# Fitting a minibinder to a phage head-tail connector protein

The surface the binder covers is helical, a patch of leucines and other nonpolar side chains bordered by an arginine, an aspartate and a tyrosine. It belongs to the phage gp6-like head-tail connector protein from Lacticaseibacillus saniviri. Every structure and binding effect described here is computed, and none is measured.

Target sequence: MHITHSGEDEYLQDLLDQAQKAVGEITGDTVEGETLPPEFQELIFERARYAYNDQLEFFNENFRDALLSRALQNYKPGGDTDE

Starting minibinder, 90 residues: VSEEKKISPVLAELMIENMREDAERIRELAEEVGEPEEAEGLIELMEAVEEMLTSGDSGYADMMRLFSRVLNRAIRLYRKLMRALRRRRQ

Predicted complex (target, then binder):
Amino acid sequence: MHITHSGEDEYLQDLLDQAQKAVGEITGDTVEGETLPPEFQELIFERARYAYNDQLEFFNENFRDALLSRALQNYKPGGDTDE
Amino acid sequence: VSEEKKISPVLAELMIENMREDAERIRELAEEVGEPEEAEGLIELMEAVEEMLTSGDSGYADMMRLFSRVLNRAIRLYRKLMRALRRRRQ
Repeated sequence: MHITHSGEDEYLQDLLDQAQKAVGEITGDTVEGETLPPEFQELIFERARYAYNDQLEFFNENFRDALLSRALQNYKPGGDTDE
Repeated sequence: VSEEKKISPVLAELMIENMREDAERIRELAEEVGEPEEAEGLIELMEAVEEMLTSGDSGYADMMRLFSRVLNRAIRLYRKLMRALRRRRQ
């Protein structure tokens, strides 16, 4: 048994790390510095919360519109940076 | 430019589920305004895009572009059908 309340903190951090990777692969968001875009951060927290509550299989359905919206925002083919 | 990014299976599934729900909503609205055929063309396009997404040979950029176009058409059709509904109720 590895899990204590300190192990719970490590477990939660693992869920957040997994969430950042999984959400980023969907939305195209990347890590830049110490601050994440608010919408990316919110999705990360929600995915981690769903995983913590053993509800992860419902996360994609419940956040589909938000995930797709971020992906579409991040997809703009150079348009936002083409001055 | 060096490597073509493939669309992730999770993203593809989300697009498919979104299109299926949009199709249901648009079909219902088109029936409510008495124009069920208005939904057929867009639903057929959505089905073609779903086939491309499930083929496993989907380039990320191509699929994002097609999906964006499908969403824009769905929004425009929804607005058209809502205006038609208003006119019929008056």

On the binder's helix 1, V10 touches target I26, L14 lies against target N60, R64, L67 and L68, and E21 forms a salt bridge with target R64. On helix 3, M64 covers target A71, L72 and Y75, while F67 meets target L68 and L72.

Each variant is made from, and compared with, the best design so far, called the parent. Residues belong to the binder unless marked as the target's.

## N18D, A61L and R65E

Should N18D, A61L and R65E go into the affinity-maturation round?

Prediction: Yes, they seem to boost binding, and this variant becomes the parent.

A61 offers target Y75 a backbone hydrogen bond, whereas L61 packs against it, a natural role for leucine beside an aromatic ring. Position 65 only grazes that tyrosine, before and after. D18 keeps the asparagine's contact with target L68, loses the one with target R64, and sits near the like charge of target D65. The new packing may help, but no replacement can be credited alone.

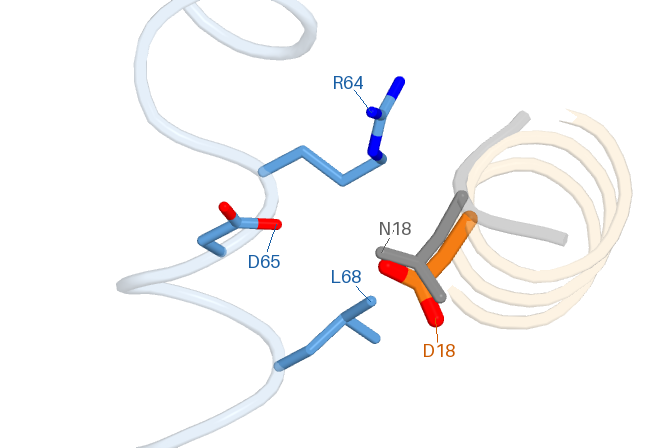
N18D beside target R64, D65 and L68, with the old side chain gray, the new one orange and target residues blue. Dashes in these pictures mark polar contacts in a single prediction; the description keeps to bonds found in a majority of the models.

## E21D and E65D

True or false: E21D with E65D would cost the binder some of its binding.

Prediction: False, binding is expected to stay about the same. The parent stays.

Both acids shorten by one carbon. D21 preserves the salt bridge to target R64, which D18 now also touches, and D65 turns a glancing contact with target Y75 into a hydrogen bond. The added contacts bring no clear net gain.

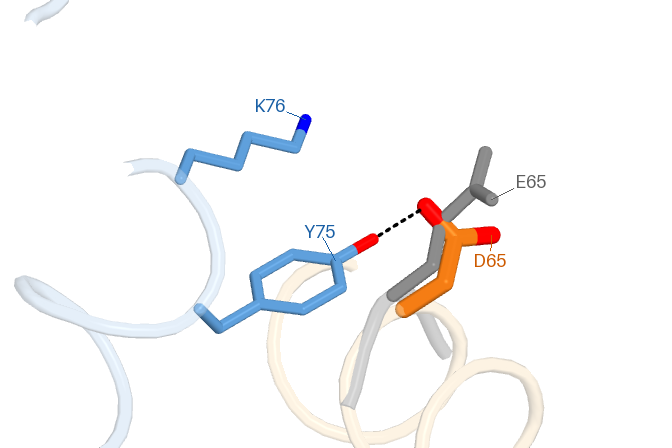
E65D with target Y75 and K76.

## D18V and Y60F

Should we worry that D18V and Y60F might wreck binding?

Prediction: Yes, binding is predicted to worsen greatly.

V18 removes the like-charge pairing with target D65 and touches target R64 as well as L68. F60 loses the tyrosine's faint contact with target A71. Elsewhere, L11 settles against target I26 and A71, while E17 stops packing on target R64. These mixed changes do not explain so large a drop.

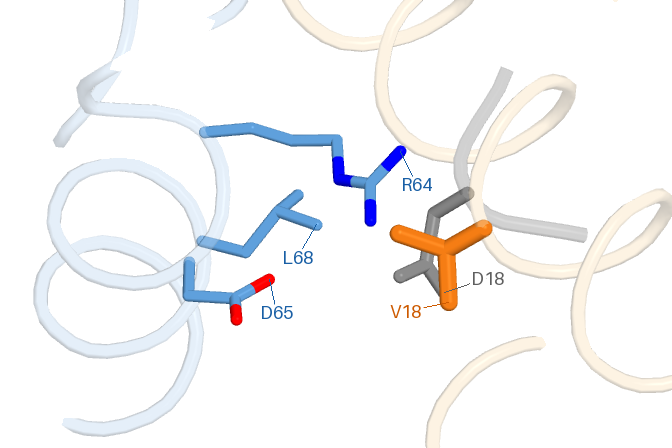
D18V with target R64, D65 and L68.

## L14Y, E17W and D18E

Is the L14Y, E17W, D18E variant affinity-enhancing, affinity-reducing or neutral?

Prediction: Strongly affinity-reducing, with no reliable modelled complex.

In the parent, L14 nestles among four target residues, E17 forms a salt bridge with target R64, and D18 touches target L68. All three grow here. Crowding and the lost charge pair are plausible causes, though the new contacts cannot be read.

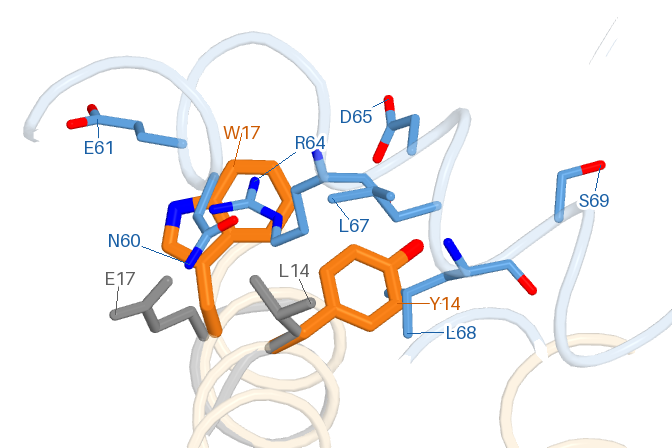
L14Y and E17W overlaid on the parent's pose, near target N60, R64, L67 and L68.

## L61I, F67H and L71Q

Are L61I, F67H and L71Q together neutral for binding?

Prediction: No, they are computed to be highly detrimental, leaving the binder's placement uncertain.

The parent's F67 covers target L68 and L72, L71 brushes target L72, and L61 rests on target Y75. Isoleucine preserves nonpolar character, but histidine and glutamine bring polar groups toward the target leucines, which may weaken that packing.

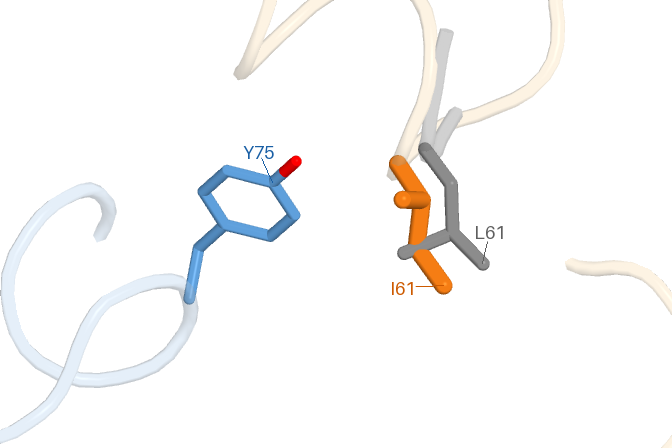
L61I beside target Y75.

## L14W, L61V and M64Y

Do L14W, L61V and M64Y belong in the affinity-maturation round?

Prediction: No, they seem to undermine binding severely, and no convincing arrangement emerges.

Large rings replace L14 and M64, two side chains that each already fit against several target residues. Valine also shortens the reach toward target Y75. Poor shape matching is a reasonable inference, without singling out one position.

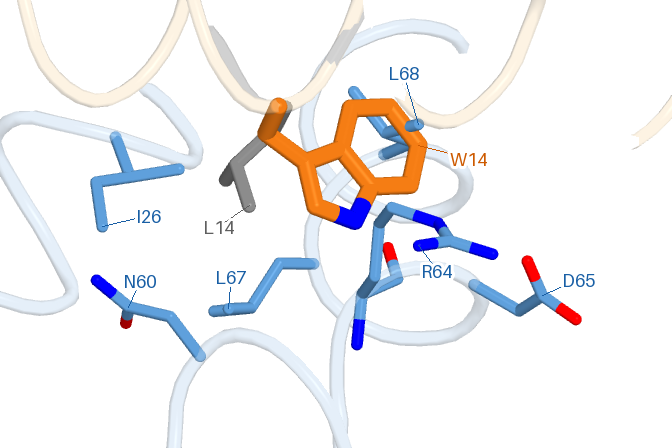
L14W overlaid on the parent's pose, among target I26, N60, R64, L67 and L68.

## L14I, E17A and F67I

True or false: L14I, E17A and F67I would sacrifice some binding.

Prediction: True, much of the predicted binding is lost, along with any dependable pose.

Alanine cannot keep E17's salt bridge to target R64. Both isoleucines remain nonpolar, but they branch close to the backbone and may not reproduce the way L14 and F67 meet target L68.

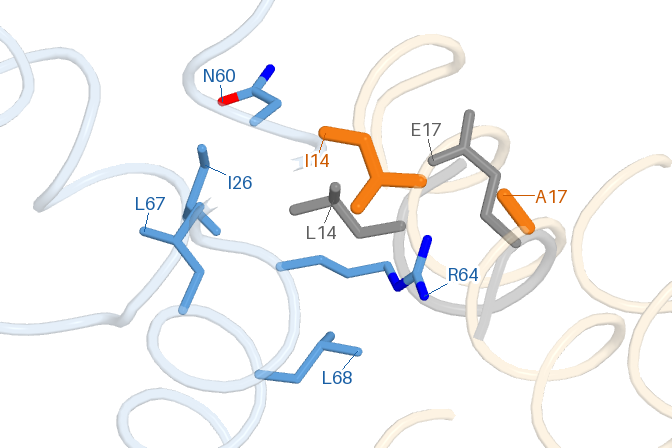
L14I and E17A overlaid on the parent's pose, near target N60, R64, L67 and L68.

## L14F and F67H

Is there reason to fear for binding with L14F and F67H?

Prediction: Yes, it is expected to fall sharply, and the complex cannot be modelled with confidence.

Both original side chains touch target L68, one from each helix. A bulkier ring on one side and a smaller, more polar ring on the other could disturb this shared contact.

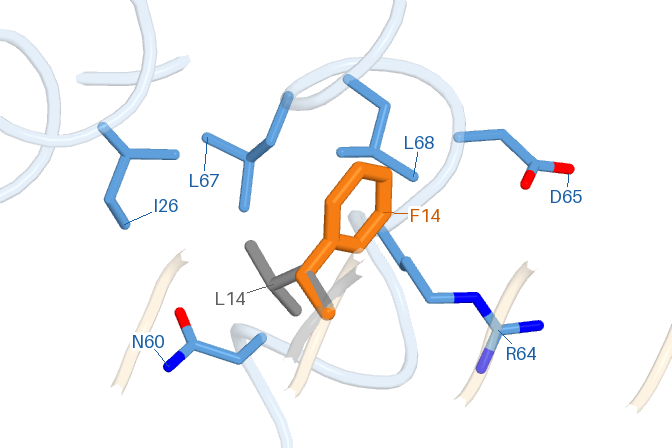
L14F overlaid on the parent's pose, near target N60, R64, L67 and L68.

## D62E and M64L

How should D62E with M64L be classified: enhancing, reducing or neutral?

Prediction: Affinity-reducing, by a clear but more moderate computed margin.

Position 62 has no lasting target contact with either acid. M64 spans target A71, L72 and Y75, whereas L64 keeps only the tyrosine. Methionine's long, flexible chain probably fits this spread of residues better, although D62E could contribute indirectly.

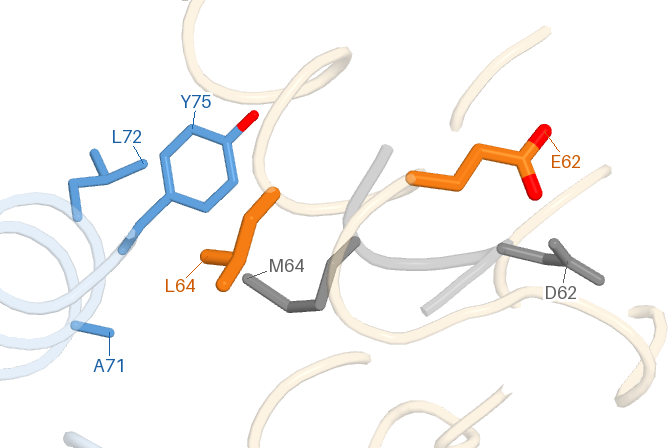
M64L and D62E with target A71, L72 and Y75.

## L11Y and L61Y

Is L11Y with L61Y a neutral change as far as binding goes?

Prediction: No, it looks very detrimental, and the model finds no trustworthy placement.

L11 only skims target I26, L68 and A71, while L61 packs against target Y75. A light contact need not mean spare room, and either tyrosine might be too bulky.

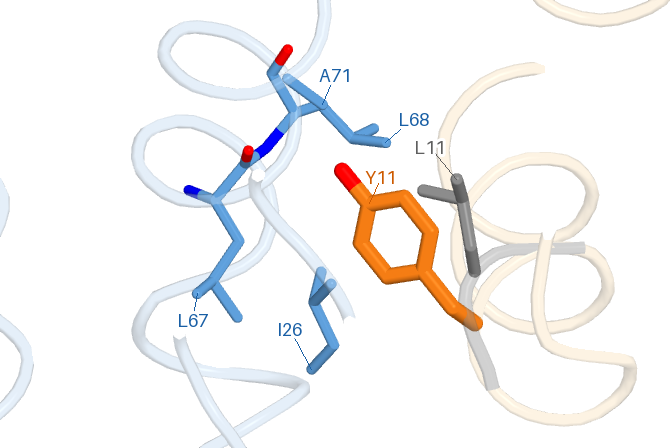
L11Y overlaid on the parent's pose, near target I26, L67, L68 and A71.

## L61I, M64L and S68Y

Should L61I, M64L and S68Y advance to affinity maturation?

Prediction: No, they appear to weaken binding greatly.

I61 still meets target Y75, and Y68 packs against target L72 and K76, which serine hardly reaches. L64 holds target A71 and Y75 but loses target L72. That loss recurs in both M64L variants, suggesting it matters, though it may not explain the whole drop.

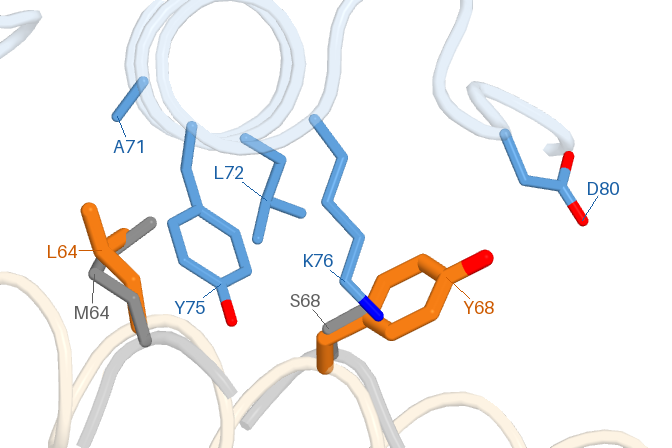
M64L and S68Y with target A71, L72, Y75 and K76.

## E21Y, E65K and F67L

True or false: E21Y, E65K and F67L would reduce binding.

Prediction: True, the predicted loss is large, with no well-defined complex.

Tyrosine removes E21's charge pairing with target R64, and leucine offers less surface than F67 to target L68 and L72. Lysine reverses a charge that lies just within reach of target Y75. Any of these could contribute.

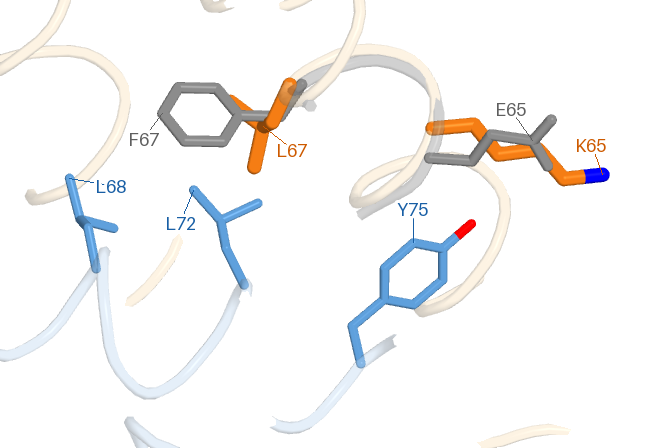
F67L and E65K overlaid on the parent's pose, near target L68, L72 and Y75.

## L14K and E21Y

Might L14K and E21Y wreck binding?

Prediction: Yes, it is predicted to become far worse, and the pose is unresolved.

L14 packs on target R64 and the nearby leucines, and E21 pairs with that same arginine. The variant puts a positive charge there while removing a negative one, probably a poor electrostatic match.

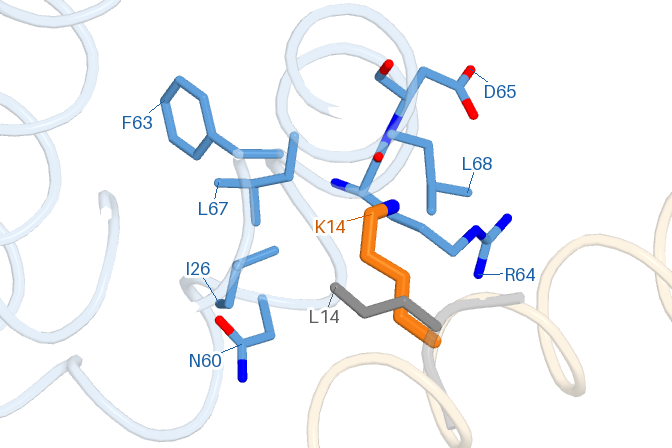
L14K overlaid on the parent's pose, near target R64, L67 and L68.

## M64I, E65P and L71G

Do M64I, E65P and L71G enhance affinity, reduce it or leave it alone?

Prediction: They greatly reduce the modelled affinity, and the binder docks differently.

I64 leaves target A71, L72 and Y75 for target L12, L16, F45, R49 and Y52. P65 moves from near target Y75 to target L12 and Y52, and G71 loses the slight contact with target L72. Proline and glycine both tend to destabilize helices, so helix 3 may present its original face less well.

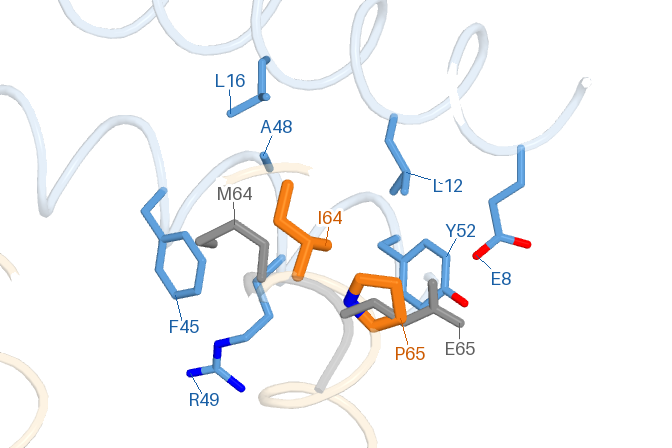
M64I and E65P with the parent overlaid on the new pose, near target L12, L16, F45, R49 and Y52.

## L11M and L71F

Is the pair L11M and L71F neutral for binding?

Prediction: No, it is expected to do serious harm, with no credible pose.

Both leucines make only marginal contacts, L11 near target I26 and L71 near target L72, and both replacements stay nonpolar. The contacts do not explain this result.

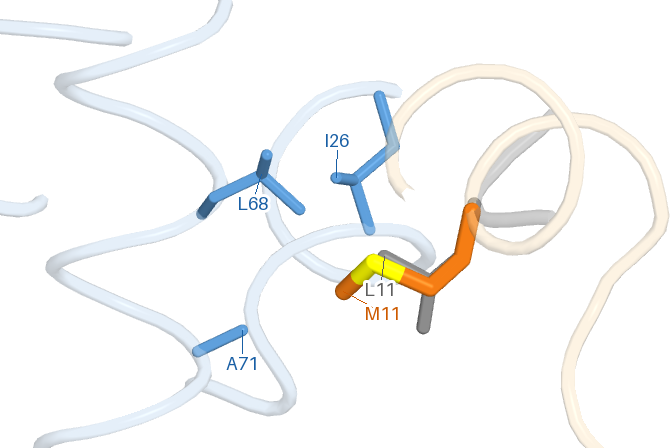
L11M with target I26, L68 and A71.

## M64I, F67V and S68D

Are M64I, F67V and S68D worth taking into affinity maturation?

Prediction: No, they seem to damage binding badly, and the docking becomes unreliable.

M64 and F67 both pack on target L72, and S68 grazes it. Two shorter, branched side chains and a new charge would plausibly leave this leucine poorly covered.

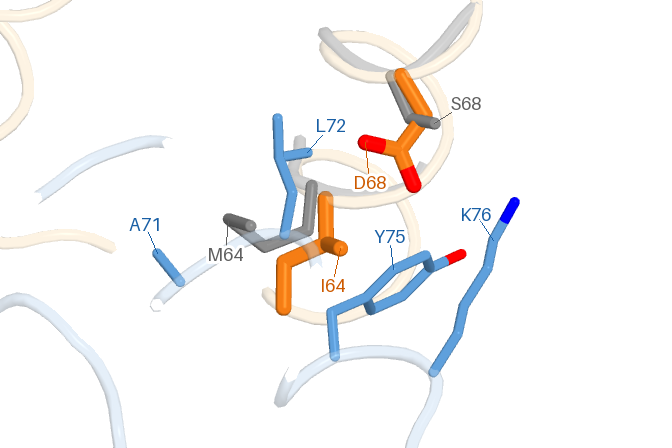
M64I and S68D overlaid on the parent's pose, near target A71, L72, Y75 and K76.

## L14A and L61M

True or false: L14A with L61M would give up some binding.

Prediction: True, computed binding drops steeply, and no placement is convincing.

Methionine could in principle take over L61's packing on target Y75, but alanine is too short to cover L14's four partners. Larger, smaller, differently branched and charged residues at 14 all accompany steep losses. This suggests a close fit for leucine, although none is tested alone.

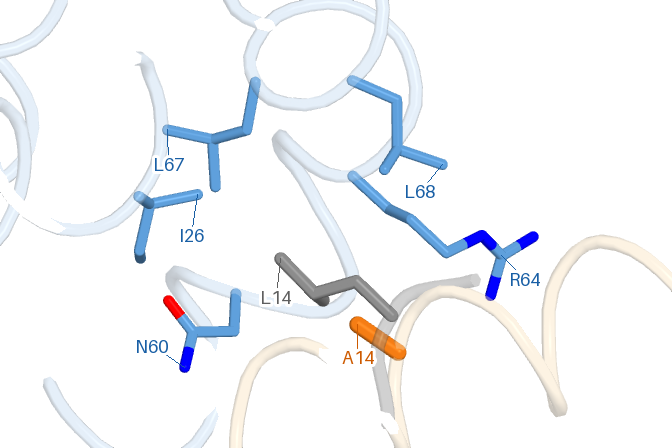
L14A overlaid on the parent's pose, among target I26, N60, R64, L67 and L68.

## L71R and I75A

Should we be nervous about binding with L71R and I75A?

Prediction: No, they should enhance it, and this variant becomes the parent.

Where L71 only brushes target L72, R71 packs against it, forms a salt bridge with target D65 and hydrogen-bonds to target S69. Arginine suits such a border, with a carbon stem for the leucine and a charged tip for the polar neighbours. Position 75 makes no stable target contact either way, so R71 is the likelier source of the gain, though it is not isolated.

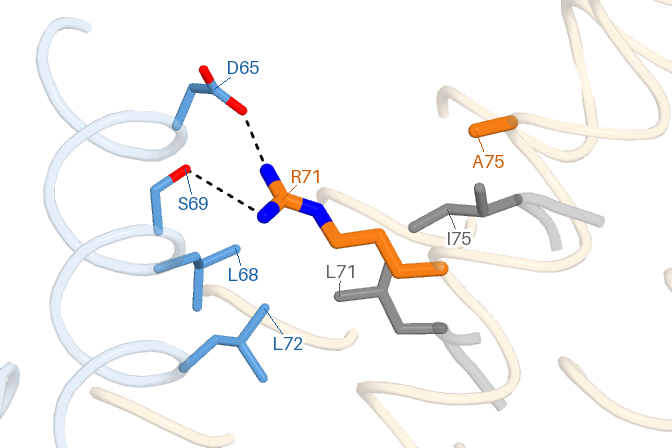
L71R and I75A with target D65, L68, S69 and L72.

## M15I, F67Y and S68A

Would you class M15I, F67Y and S68A as enhancing, reducing or neutral?

Prediction: Roughly neutral for computed affinity, so the parent stays.

Y67 packs on target L68 and L72 just as phenylalanine does. Position 15 still only skims target L68, and position 68 target L72 and Y75. Keeping a six-membered aromatic ring at 67 seems to preserve the fit.

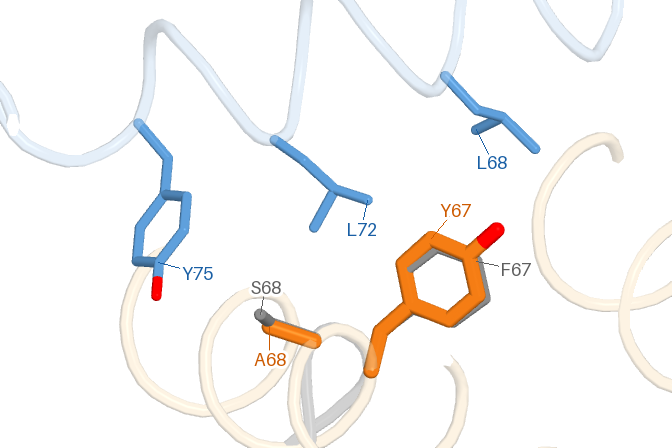
F67Y and S68A with target L68, L72 and Y75.

## The resulting design

The best design carries N18D, A61L, R65E, L71R and I75A. It is predicted to bind far better than the start, with a confidently modelled interface.

Final sequence: VSEEKKISPVLAELMIEDMREDAERIRELAEEVGEPEEAEGLIELMEAVEEMLTSGDSGYLDMMELFSRVRNRAARLYRKLMRALRRRRQ

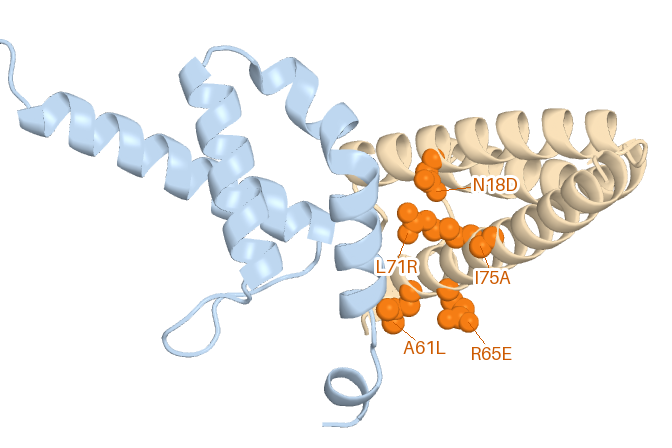
The whole final complex, with the target pale blue, the binder pale orange and side chains that differ from the start as orange spheres.

## What this target wants

The predictions favor a closely fitted nonpolar centre: leucine at 14 against target I26, L67 and L68, methionine at 64 across target A71, L72 and Y75, and phenylalanine or tyrosine at 67 over target L68 and L72. V10 and L61 extend the packing to target I26 and Y75.

Around that centre, they favor acids at 17 and 21 for target R64, an acid at 65 that can hydrogen-bond to target Y75, and arginine at 71 for target D65 and S69. D18 is tolerated despite its like-charged neighbour.

The predictions argue against reshaping L11, L14 or M64, putting histidine or an aliphatic side chain at 67, removing the acids facing target R64, and placing proline or glycine in helix 3. Because every variant combines replacements, these preferences are inferences from groups of changes.